# A nanobody against the helical face of a dihydroneopterin aldolase

The surface covered by this nanobody consists of two helices and their neighbouring loops on 7,8-dihydroneopterin aldolase from Kaistia. Aliphatic side chains and small alanines lie among several glutamates, a lysine, a histidine and a tyrosine.

Target sequence: MTDRIFINDLRFFGFHGVLPEEAVLGQRFRVDITAELDLAEAGRTDDLTKTVHYGEMAVLIEEIGRTHRYKLIEALAEAIAKAVFETYPPVERLTVRVTKPEAPVPLATGVISIEIERERPRD

Starting nanobody: QLQLVESGGGLVQAGGSMRLSCAASGFPFIYLMGWHRQAPGKQRELVAKIIASSTTYDDSVKGRFTISRDNTKNTVYLQMNSLKVEDTAVYYCAALAIEGTDVEKYWGQGTQVTVSS

The predicted pose of the binder on its target:
């Protein structure tokens, strides 16, 4: 069992999607992430250097989501995961969920999400 | 071609000031820029970084160093005031660049800062 940091309900406006109207008009997105790392020493010592700066991580994720454009939210999720691993060495595993709460589909209800889980690259 | 080019290093008297610059070229979007330093016989350590408008500083430089970014030029600056001999190090620029699905961290070649007493 590995300790976890959760950053939930990160919202931003973006232009991801395959439809022309998504690329032109944009829509709101939600990102939820779970970062797995060892938090025991940080908790025992109250030492900021023994954890990751999760406020900064939230800003990084929000900026990527707001300023890039991908056709697939799976690709957005992959970019987020790579950026977190590159920026925060203690993180060993990351779960990224990307949600389109207001996807422009011909449905009265329903919320579309994807979720990926990635381990830190070993090579 | 992605390049990070540092400038502004050199010799400065203790108590003095110096400004480092790092220009990034080759990508339209760089999300994280920052400065690290490596003193002789020590490990490379973070000095300051900037993501969008969020800045982070090592405790040893808070109040003395200021990081800023000119997004129109993809250039990051480190203003170093009240310099101390222990600030002597090679200073490296770092950037996180994203193009499509490629996400990589890049490093400059480093610039020497020497603070004399």
């Amino acid at each position: 069992m590995t300790d976890r940091i959760f950053i939930n309900d990160l919202r931003f406006f973006g232009f991801h999607g395959v439809l022309p109207e998504e690329a032109v008009l944009g829509q709101r997105f939600r990102v939820d992430i779970t970062a797995e790392l060892d938090l025991a020493e940080a908790g025992r010592t109250d030492d900021l250097t023994k954890t990751v700066h999760y406020g900064e991580m939230a800003v990084l994720i929000e900026e990527i989501g707001r300023t890039h454009r991908y056709k697939l939210i799976e690709a957005l999720a992959e970019a987020i995961a790579k950026a977190v691993f590159e920026t925060y060495p203690p993180v060993e595993r990351l779960t990224v969920r990307v949600t389109k709460p207001e996807a422009p589909v011909p449905l009265a209800t329903g919320v579309i999400s994807i979720e990926i889980e990635r381990e830190r690259p070993r090579d | 071609q992605l390049q990070l080019v540092e400038s502004g290093g050199g010799l400065v008297q203790a108590g003095g000031s110096m400004r480092l610059s790092c220009a990034a070229s080759g990508f339209p979007f760089i999300y994280l820029m920052g400065w690290h330093r490596q003193a002789p016989g020590k490990q490379r350590e973070l000095v300051a970084k900037i993501i969008a408008s969020s800045t982070t500083y090592d405790d040893s430089v808070k109040g003395r160093f200021t990081i800023s970014r000119d997004n129109t030029k993809n250039t990051v600056y480190l203003q170093m005031n009240s310099l101390k001999v222990e600030d002597t190090a090679v200073y490296y620029c770092a950037a996180l660049a994203i193009e499509g699905t490629d996400v990589e961290k890049y490093w400059g070649q480093g610039t020497q800062v020497t603070v004399s007493s």

All structures and outcomes here are computed predictions, and none has been measured. Residues are numbered sequentially along each chain, without an antibody numbering scheme.

At the start, the binder's CDR1 loop sets Tyr31 against target Glu63, Ile64 and His68. CDR2 gathers around target Glu56, while CDR3 reaches from Ile64 to the target helix bearing Ala79, Lys82 and Ala83. Each trial modifies the best design so far, and substitutions are carried forward only when they improve on it.

## Trial 1: Val103→Tyr

Val103, in CDR3, rests against target Ala79, Lys82 and Ala83. If the binder takes on tyrosine here, its engagement will likely be severely impaired. No reliable binding arrangement emerges, perhaps because the ring is too large to sit so close to the helix.

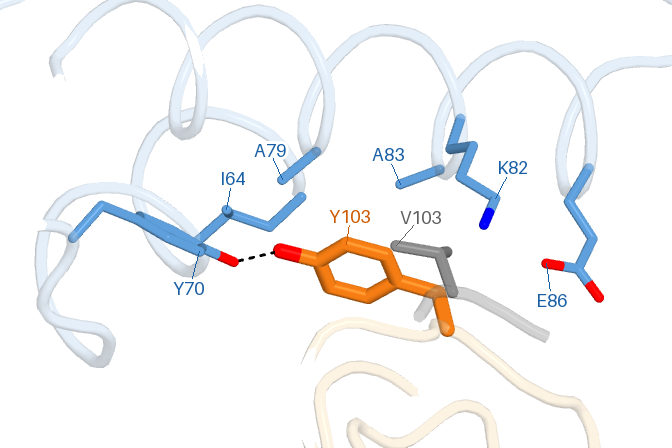
Val103→Tyr near target Ala79, Lys82 and Ala83, with the old side chain gray, the new one orange and target residues blue. Throughout, dashed lines are the polar contacts of just the one model drawn; the text goes by what most predictions agree on, which may be fewer bonds.

## Trial 2: Tyr31→Phe + Leu96→Ser + Thr101→Gly + Lys105→Glu

Tyr31 hydrogen-bonds to target Thr67 and His68. In CDR3, Leu96 covers target Ala83 and Glu86, the Thr101 backbone bonds to Lys82, and Lys105 grazes Glu86. According to the model, these substitutions likely diminish binding greatly. The variant cannot be placed with confidence, and no single change can be blamed.

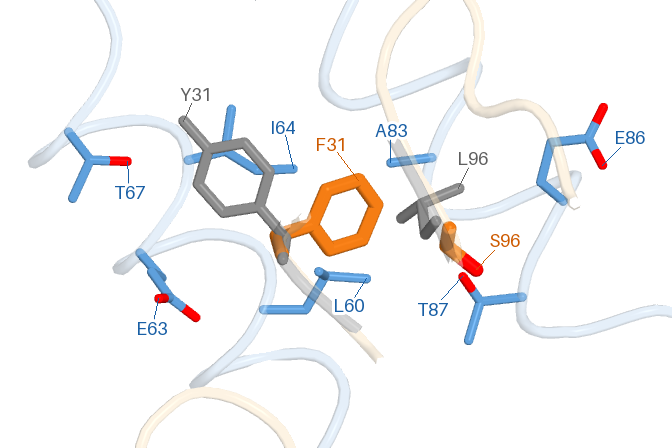
Tyr31→Phe + Leu96→Ser, overlaid on the earlier pose, near target Thr67, Ala83 and Glu86.

## Trial 3: Tyr31→Phe + Leu32→Lys + Leu96→Ser + Val103→Ile

Tyr31 lies by target His68 and Leu32 skims Thr87, while Leu96 and Val103 share target Ala83. Against the starting design, this variant is predicted to bind worse. Phe31 moves to target Leu60 and Ala83, and Lys32, Ser96 and Ile103 all meet target Glu86. Their salt bridge, hydrogen bond and packing may not repay the lost tyrosine bonds and leucine contacts.

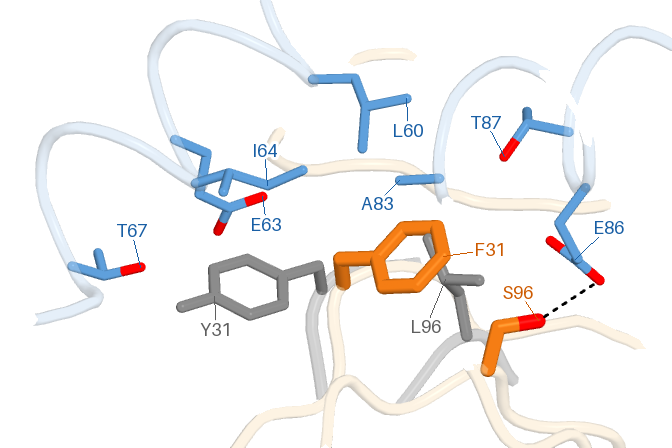
Tyr31→Phe + Leu96→Ser with target Leu60, Ala83 and Glu86.

## Trial 4: Leu32→Asp + Thr101→Gln

Leu32 sits at the margin, by target Thr87, and Thr101 bonds through its backbone to target Lys82. With this pair, engagement will likely be much weaker. No dependable complex is found. The acidic surface may repel aspartate, though glutamine could also contribute.

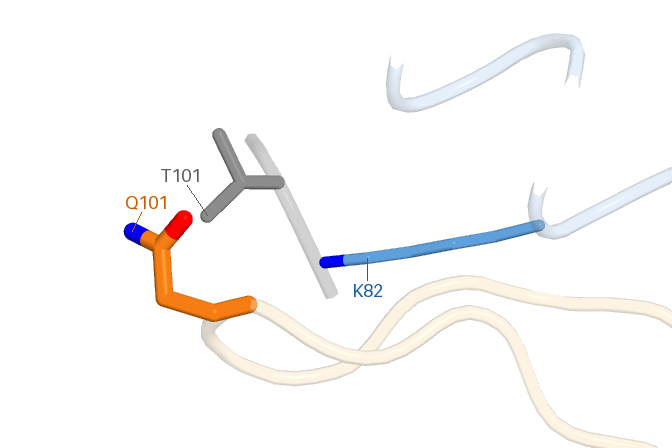
Thr101→Gln, overlaid on the earlier pose, beside target Lys82.

## Trial 5: Ala52→Leu + Ile98→Leu

Ala52, in CDR2, makes a backbone hydrogen bond to target Glu63, and Ile98, in CDR3, touches target Ile64 and His68. The model suggests that the pair enhances binding, and both are kept.

Leu52 lies against target Val59 and Glu63, while Leu98 adds a contact with target Ala79. Binder Tyr31 leaves Glu63, Ile64 and Thr67 to bond with target Thr87. Broader nonpolar contact plausibly helps, but the two contributions cannot be separated.

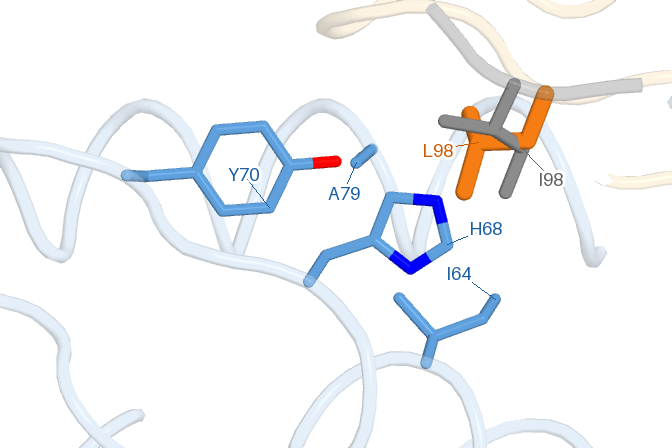
Ile98→Leu among target Ile64, His68, Tyr70 and Ala79.

## Trial 6: Ser54→His + Leu96→Arg + Gly100→Met + Val103→Phe

Ser54 hydrogen-bonds to target Glu56, and the Gly100 backbone to target Tyr70. Leu96 and Val103 lean on the helix around target Glu86. Compared with the best design so far, the variant is expected to bind far worse. Its placement is uncertain, and four larger side chains may overcrowd the interface.

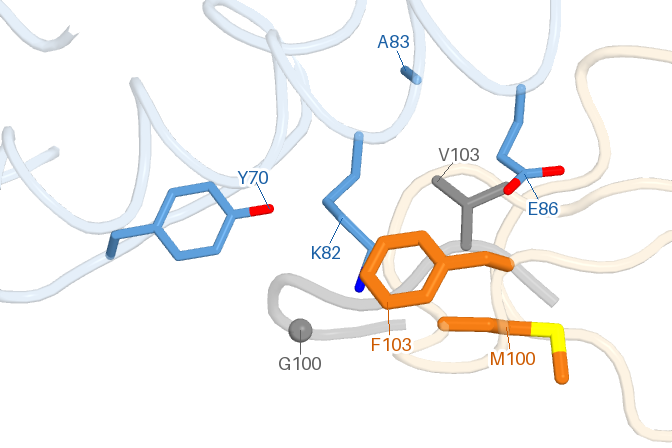
Val103→Phe + Gly100→Met, overlaid on the earlier pose, near target Tyr70, Lys82 and Ala83.

## Trial 7: Leu52→Ala + Thr101→Leu

Leu52 covers target Val59 and Glu63, and Thr101 now touches target Tyr70 and Ala75. If both change, engagement will likely be impaired. Leu101 reaches target Ala79, but Ala52 keeps little contact, and binder Asp102 loses a salt bridge to target Lys82. These losses may outweigh new CDR2 bonds to target Glu56.

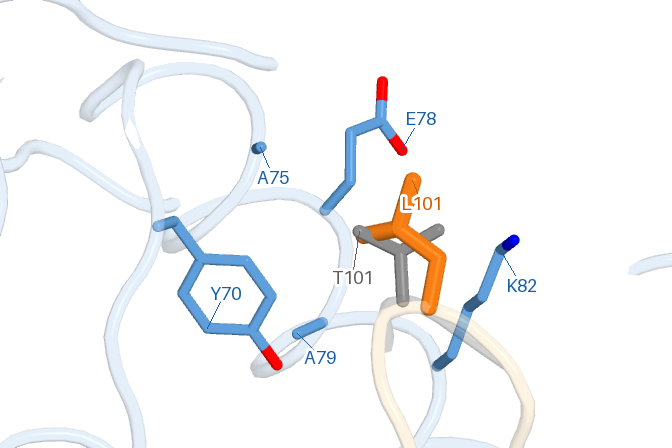
Thr101→Leu beside target Tyr70, Ala75, Ala79 and Lys82.

## Trial 8: Phe29→Tyr

Phe29, in CDR1, lies against target Glu63 and His68. By the model's account, tyrosine likely enhances binding, and it is carried forward. The ring keeps both contacts and gains a hydrogen bond to Glu63. The benefit probably comes from adding a hydroxyl donor where an acceptor is already within reach.

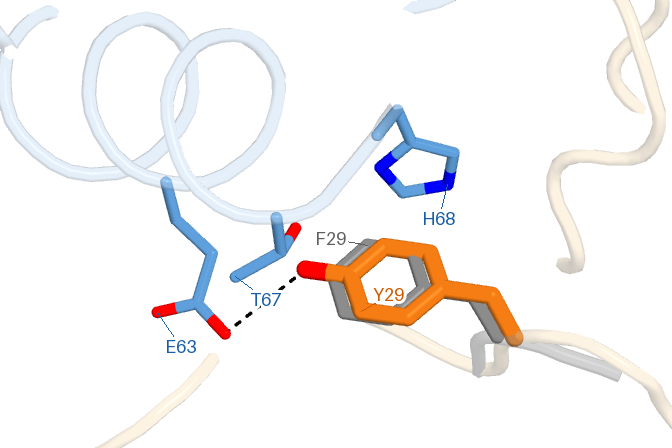
Phe29→Tyr with target Glu63, Thr67 and His68.

## Trial 9: Tyr29→Ser + Thr101→Leu

Tyr29 engages target Glu63 and His68, while Thr101 meets target Tyr70, Ala75 and Glu78. Relative to the best design so far, predicted binding is worse. Ser29 only brushes His68, and Leu101 trades Glu78 for Ala79 and a backbone bond to target Lys82. Nothing here seems to make up for the missing ring and its hydrogen bond.

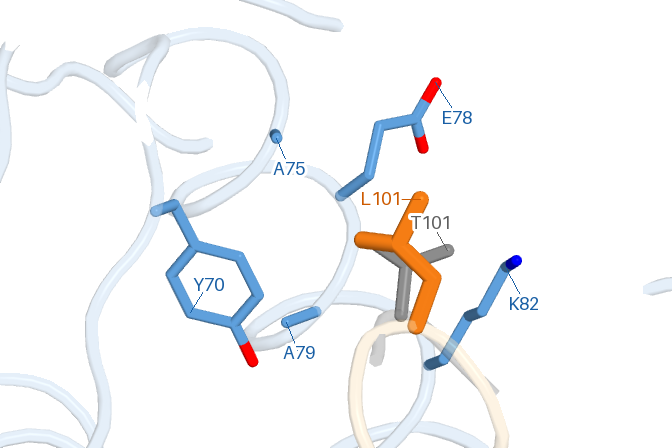
Thr101→Leu near target Tyr70, Ala75, Glu78 and Ala79.

## Trial 10: Leu52→Gln + Gly100→Ile

Leu52 rests on target Val59 and Glu63, and the Gly100 backbone bonds to target Tyr70. With these substitutions, engagement will likely be sharply reduced. The model settles on no convincing complex. A branched side chain may distort the loop at the glycine, although glutamine may also suit Val59 poorly.

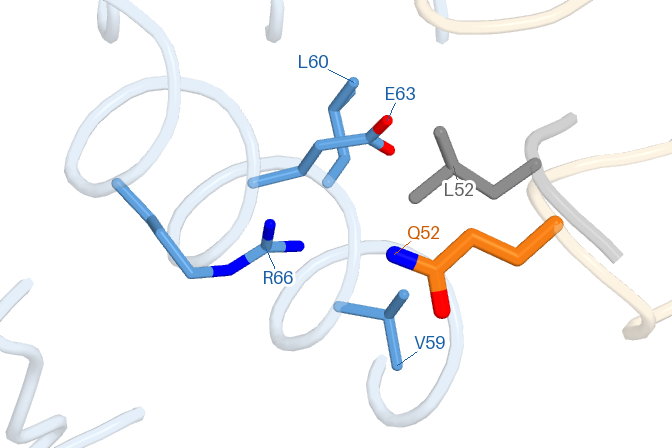
Leu52→Gln near target Val59, Leu60 and Glu63.

## Trial 11: Leu98→Val

Leu98 nestles against target Ile64 and His68. The prediction is that valine greatly diminishes binding. Val98 holds His68 through packing and a backbone bond but loses Ile64. The binder shifts, breaking the bonds from Tyr29 to target Glu63 and from Tyr31 to target Thr87. Leucine's extra reach apparently helps position CDR1 as well as its own loop.

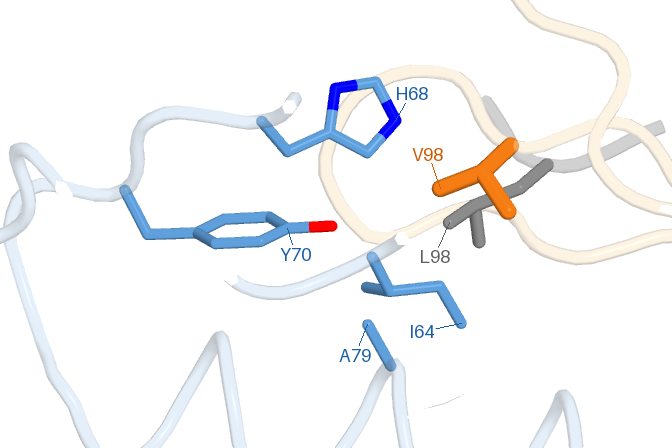
Leu98→Val among target Ile64, His68 and Ala79.

## Trial 12: Tyr29→Ser + Leu52→Ala + Ser54→Val + Ala97→Thr

Tyr29 and Leu52 both contact target Glu63, Ser54 bonds to target Glu56, and Ala97 has no consistent partner. Against the best design so far, this variant is computed to bind better, and all four substitutions are kept.

Ser29 and Ala52 make scant contact and Thr97 nothing steady, but Val54 lies on target Glu56 and Val59. Binder Lys49 gains a salt bridge and Thr56 a hydrogen bond to that glutamate, while Ile51 reaches target Leu60. A better seating of CDR2 may outweigh the contacts surrendered, though no one substitution can be credited.

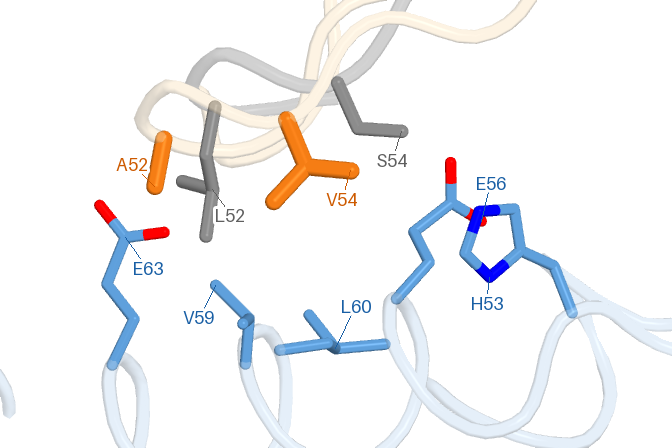
Ser54→Val + Leu52→Ala along target Glu56, Val59, Leu60 and Glu63.

## Trial 13: Leu98→Tyr

Leu98 now touches target Ile64, His68 and Ala79, with a backbone bond to His68. If tyrosine takes its place, engagement will likely be badly impaired. Tyr98 keeps those neighbours and bonds instead to the Ala79 backbone. However, Tyr31 loses its bond to target Thr87, and Thr101 its hold on target Glu78 and Lys82. The larger ring seems to fit at the expense of surrounding contacts.

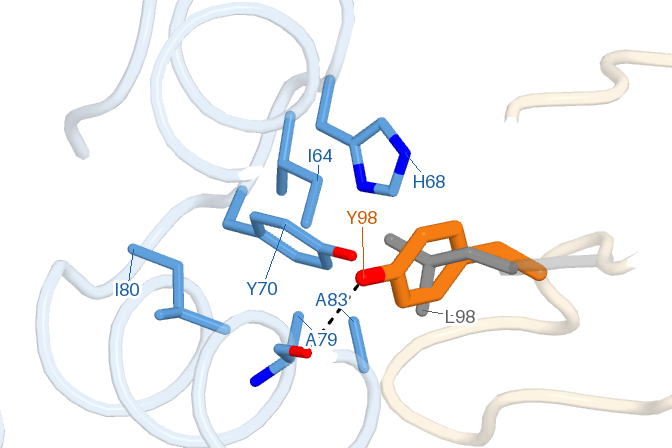
Leu98→Tyr among target Ile64, His68, Ala79 and Ala83.

## Trial 14: Val54→Met + Thr56→Gln + Gly100→Trp + Thr101→Asn

Binder Val54 and Thr56 meet target Glu56, while Gly100 and Thr101 make backbone bonds to target Tyr70 and Lys82. The model indicates that this set likely weakens binding severely. No trustworthy arrangement results, possibly because two separate anchoring regions are disturbed together.

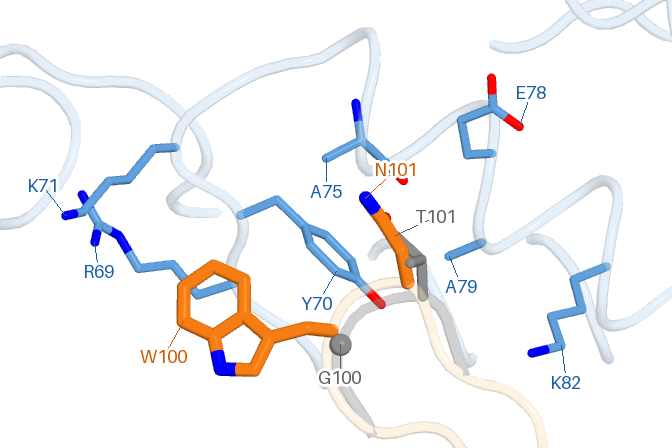
Thr101→Asn + Gly100→Trp near target Tyr70, Ala75 and Lys82.

## Trial 15: Leu32→His + Thr56→Asn + Leu96→Asn + Thr101→Arg

Leu32 grazes target Thr87, Thr56 bonds to target Glu56, and Leu96 and Thr101 lie along the helix bearing target Lys82 and Glu86. Beside the best design so far, the variant is predicted to bind far worse. Its position is unresolved, so contacts cannot explain the loss.

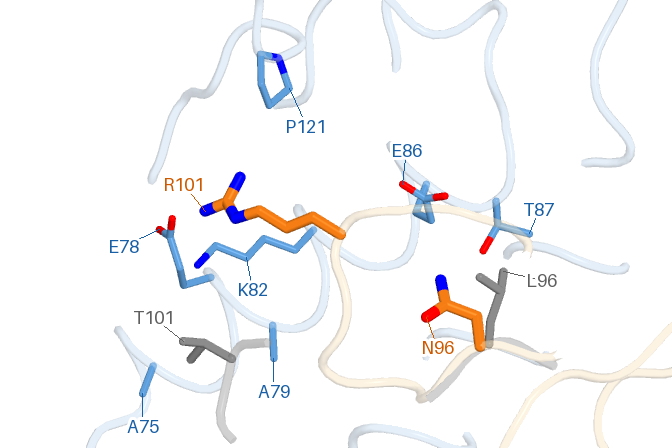
Thr101→Arg + Leu96→Asn, overlaid on the earlier pose, near target Glu78, Lys82 and Glu86.

## Trial 16: Thr101→Leu

Thr101 sits on target Ala75, Glu78 and Ala79, its backbone bonded to Lys82. With leucine here, engagement will likely be about the same, so threonine stays. Leu101 reproduces these contacts, which suggests that the threonine hydroxyl is dispensable.

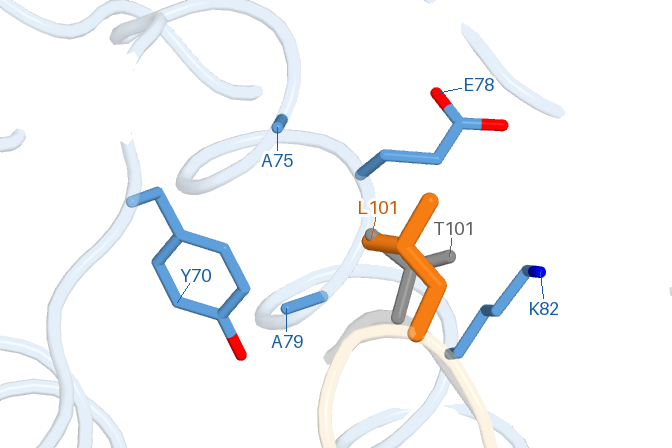
Thr101→Leu against target Ala75, Glu78, Ala79 and Lys82.

## Trial 17: Leu32→Asp + Lys49→Leu + Leu96→Gln + Thr101→Gln

Lys49 pairs with target Glu56, while Leu32, Leu96 and Thr101 lie by target Thr87, Glu86 and Ala79, respectively. In the model, these substitutions greatly diminish binding. The nanobody docks differently, with Leu49 on target Thr67, Gln101 on target Gly55, and both Gln96 and Asp32 near target Glu63. The lost salt bridge and repulsion between aspartate and glutamate are plausible contributors.

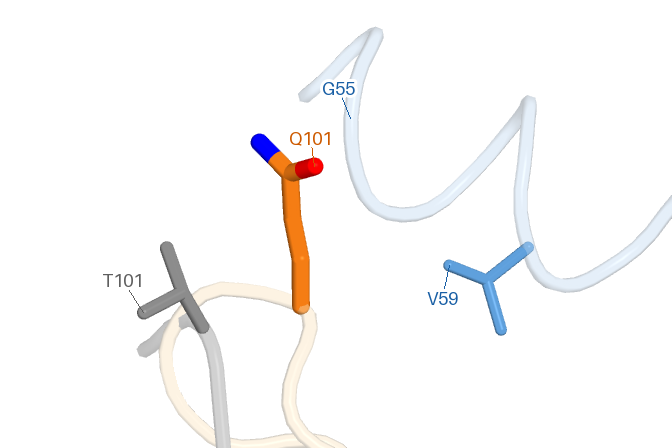
Thr101→Gln, with the earlier binder overlaid on the variant's pose, near target Gly55 and Val59.

## Trial 18: Tyr31→Met + Thr56→Ala + Leu98→Val + Thr101→Arg

Tyr31 spans target Leu60 and Ala83 and bonds to Thr87. Binder Thr56 bonds to target Glu56, and Leu98 and Thr101 share target Ala79. Compared with the best design so far, expected binding is far worse. No clear docking emerges. Valine at 98 was already unfavorable alone, and removing the hydroxyls at 31 and 56 may add to the cost.

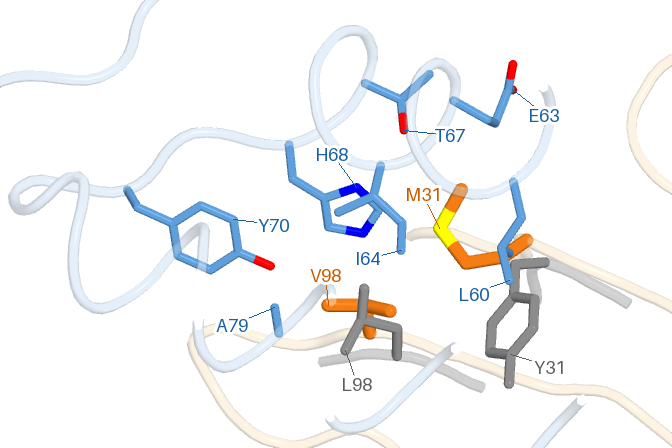
Tyr31→Met + Leu98→Val near target Leu60, Ile64, His68 and Ala79.

## Trial 19: Thr101→Phe

Thr101 occupies the patch formed by target Ala75, Glu78 and Ala79. If the binder adopts phenylalanine, engagement will likely be impaired. Phe101 retains the backbone bond to target Lys82 but leans on that lysine in place of Ala79. The patch may accommodate threonine or leucine more readily than a rigid ring.

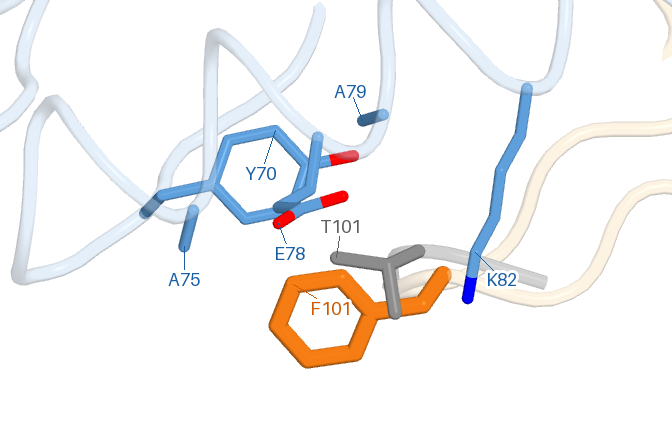
Thr101→Phe beside target Ala75, Glu78, Ala79 and Lys82.

## The resulting design and what the target asks of it

The best design overall comes from trial 12 and is predicted to bind far better than the start, through a confidently modelled interface. Its net changes are Phe29→Ser + Ser54→Val + Ala97→Thr + Ile98→Leu.

Final nanobody: QLQLVESGGGLVQAGGSMRLSCAASGFPSIYLMGWHRQAPGKQRELVAKIIASVTTYDDSVKGRFTISRDNTKNTVYLQMNSLKVEDTAVYYCAALTLEGTDVEKYWGQGTQVTVSS

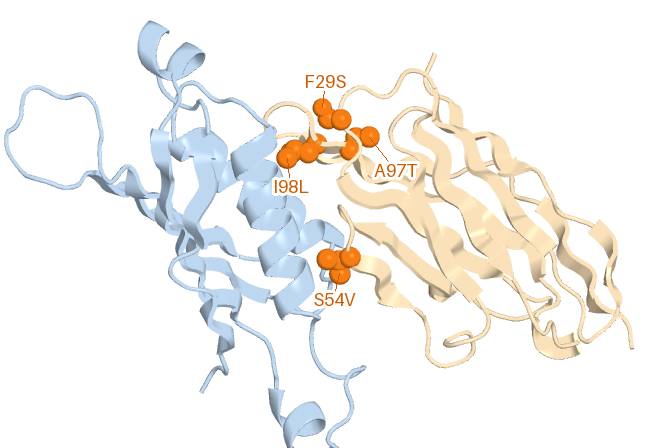
The whole final complex, with the target pale blue, the binder pale orange and side chains that differ from the start as orange spheres.

The predictions favor a closely fitted nonpolar centre. Binder Leu98 spans target Ile64, His68 and Ala79, where both shorter valine and larger tyrosine fare much worse. Tyr31 covers target Leu60 and Ala83 while bonding to Thr87, and Leu96 and a compact Val103 line the helix around target Glu86.

Polar anchors flank this centre. Target Glu56 receives a positive charge from Lys49 and a hydrogen bond from Thr56, with aliphatic Ile51 and Val54 alongside. The backbones of Gly100 and Thr101 hold target Tyr70 and Lys82, and leucine serves about as well as threonine at 101. Tyrosine at binder position 29 helps in one setting but is not essential.

The predictions argue against the aromatic residues tried at binder positions 98, 101 and 103. They also disfavor replacing Gly100, making Leu96 polar or putting aspartate at 32, although that evidence comes only from combined substitutions.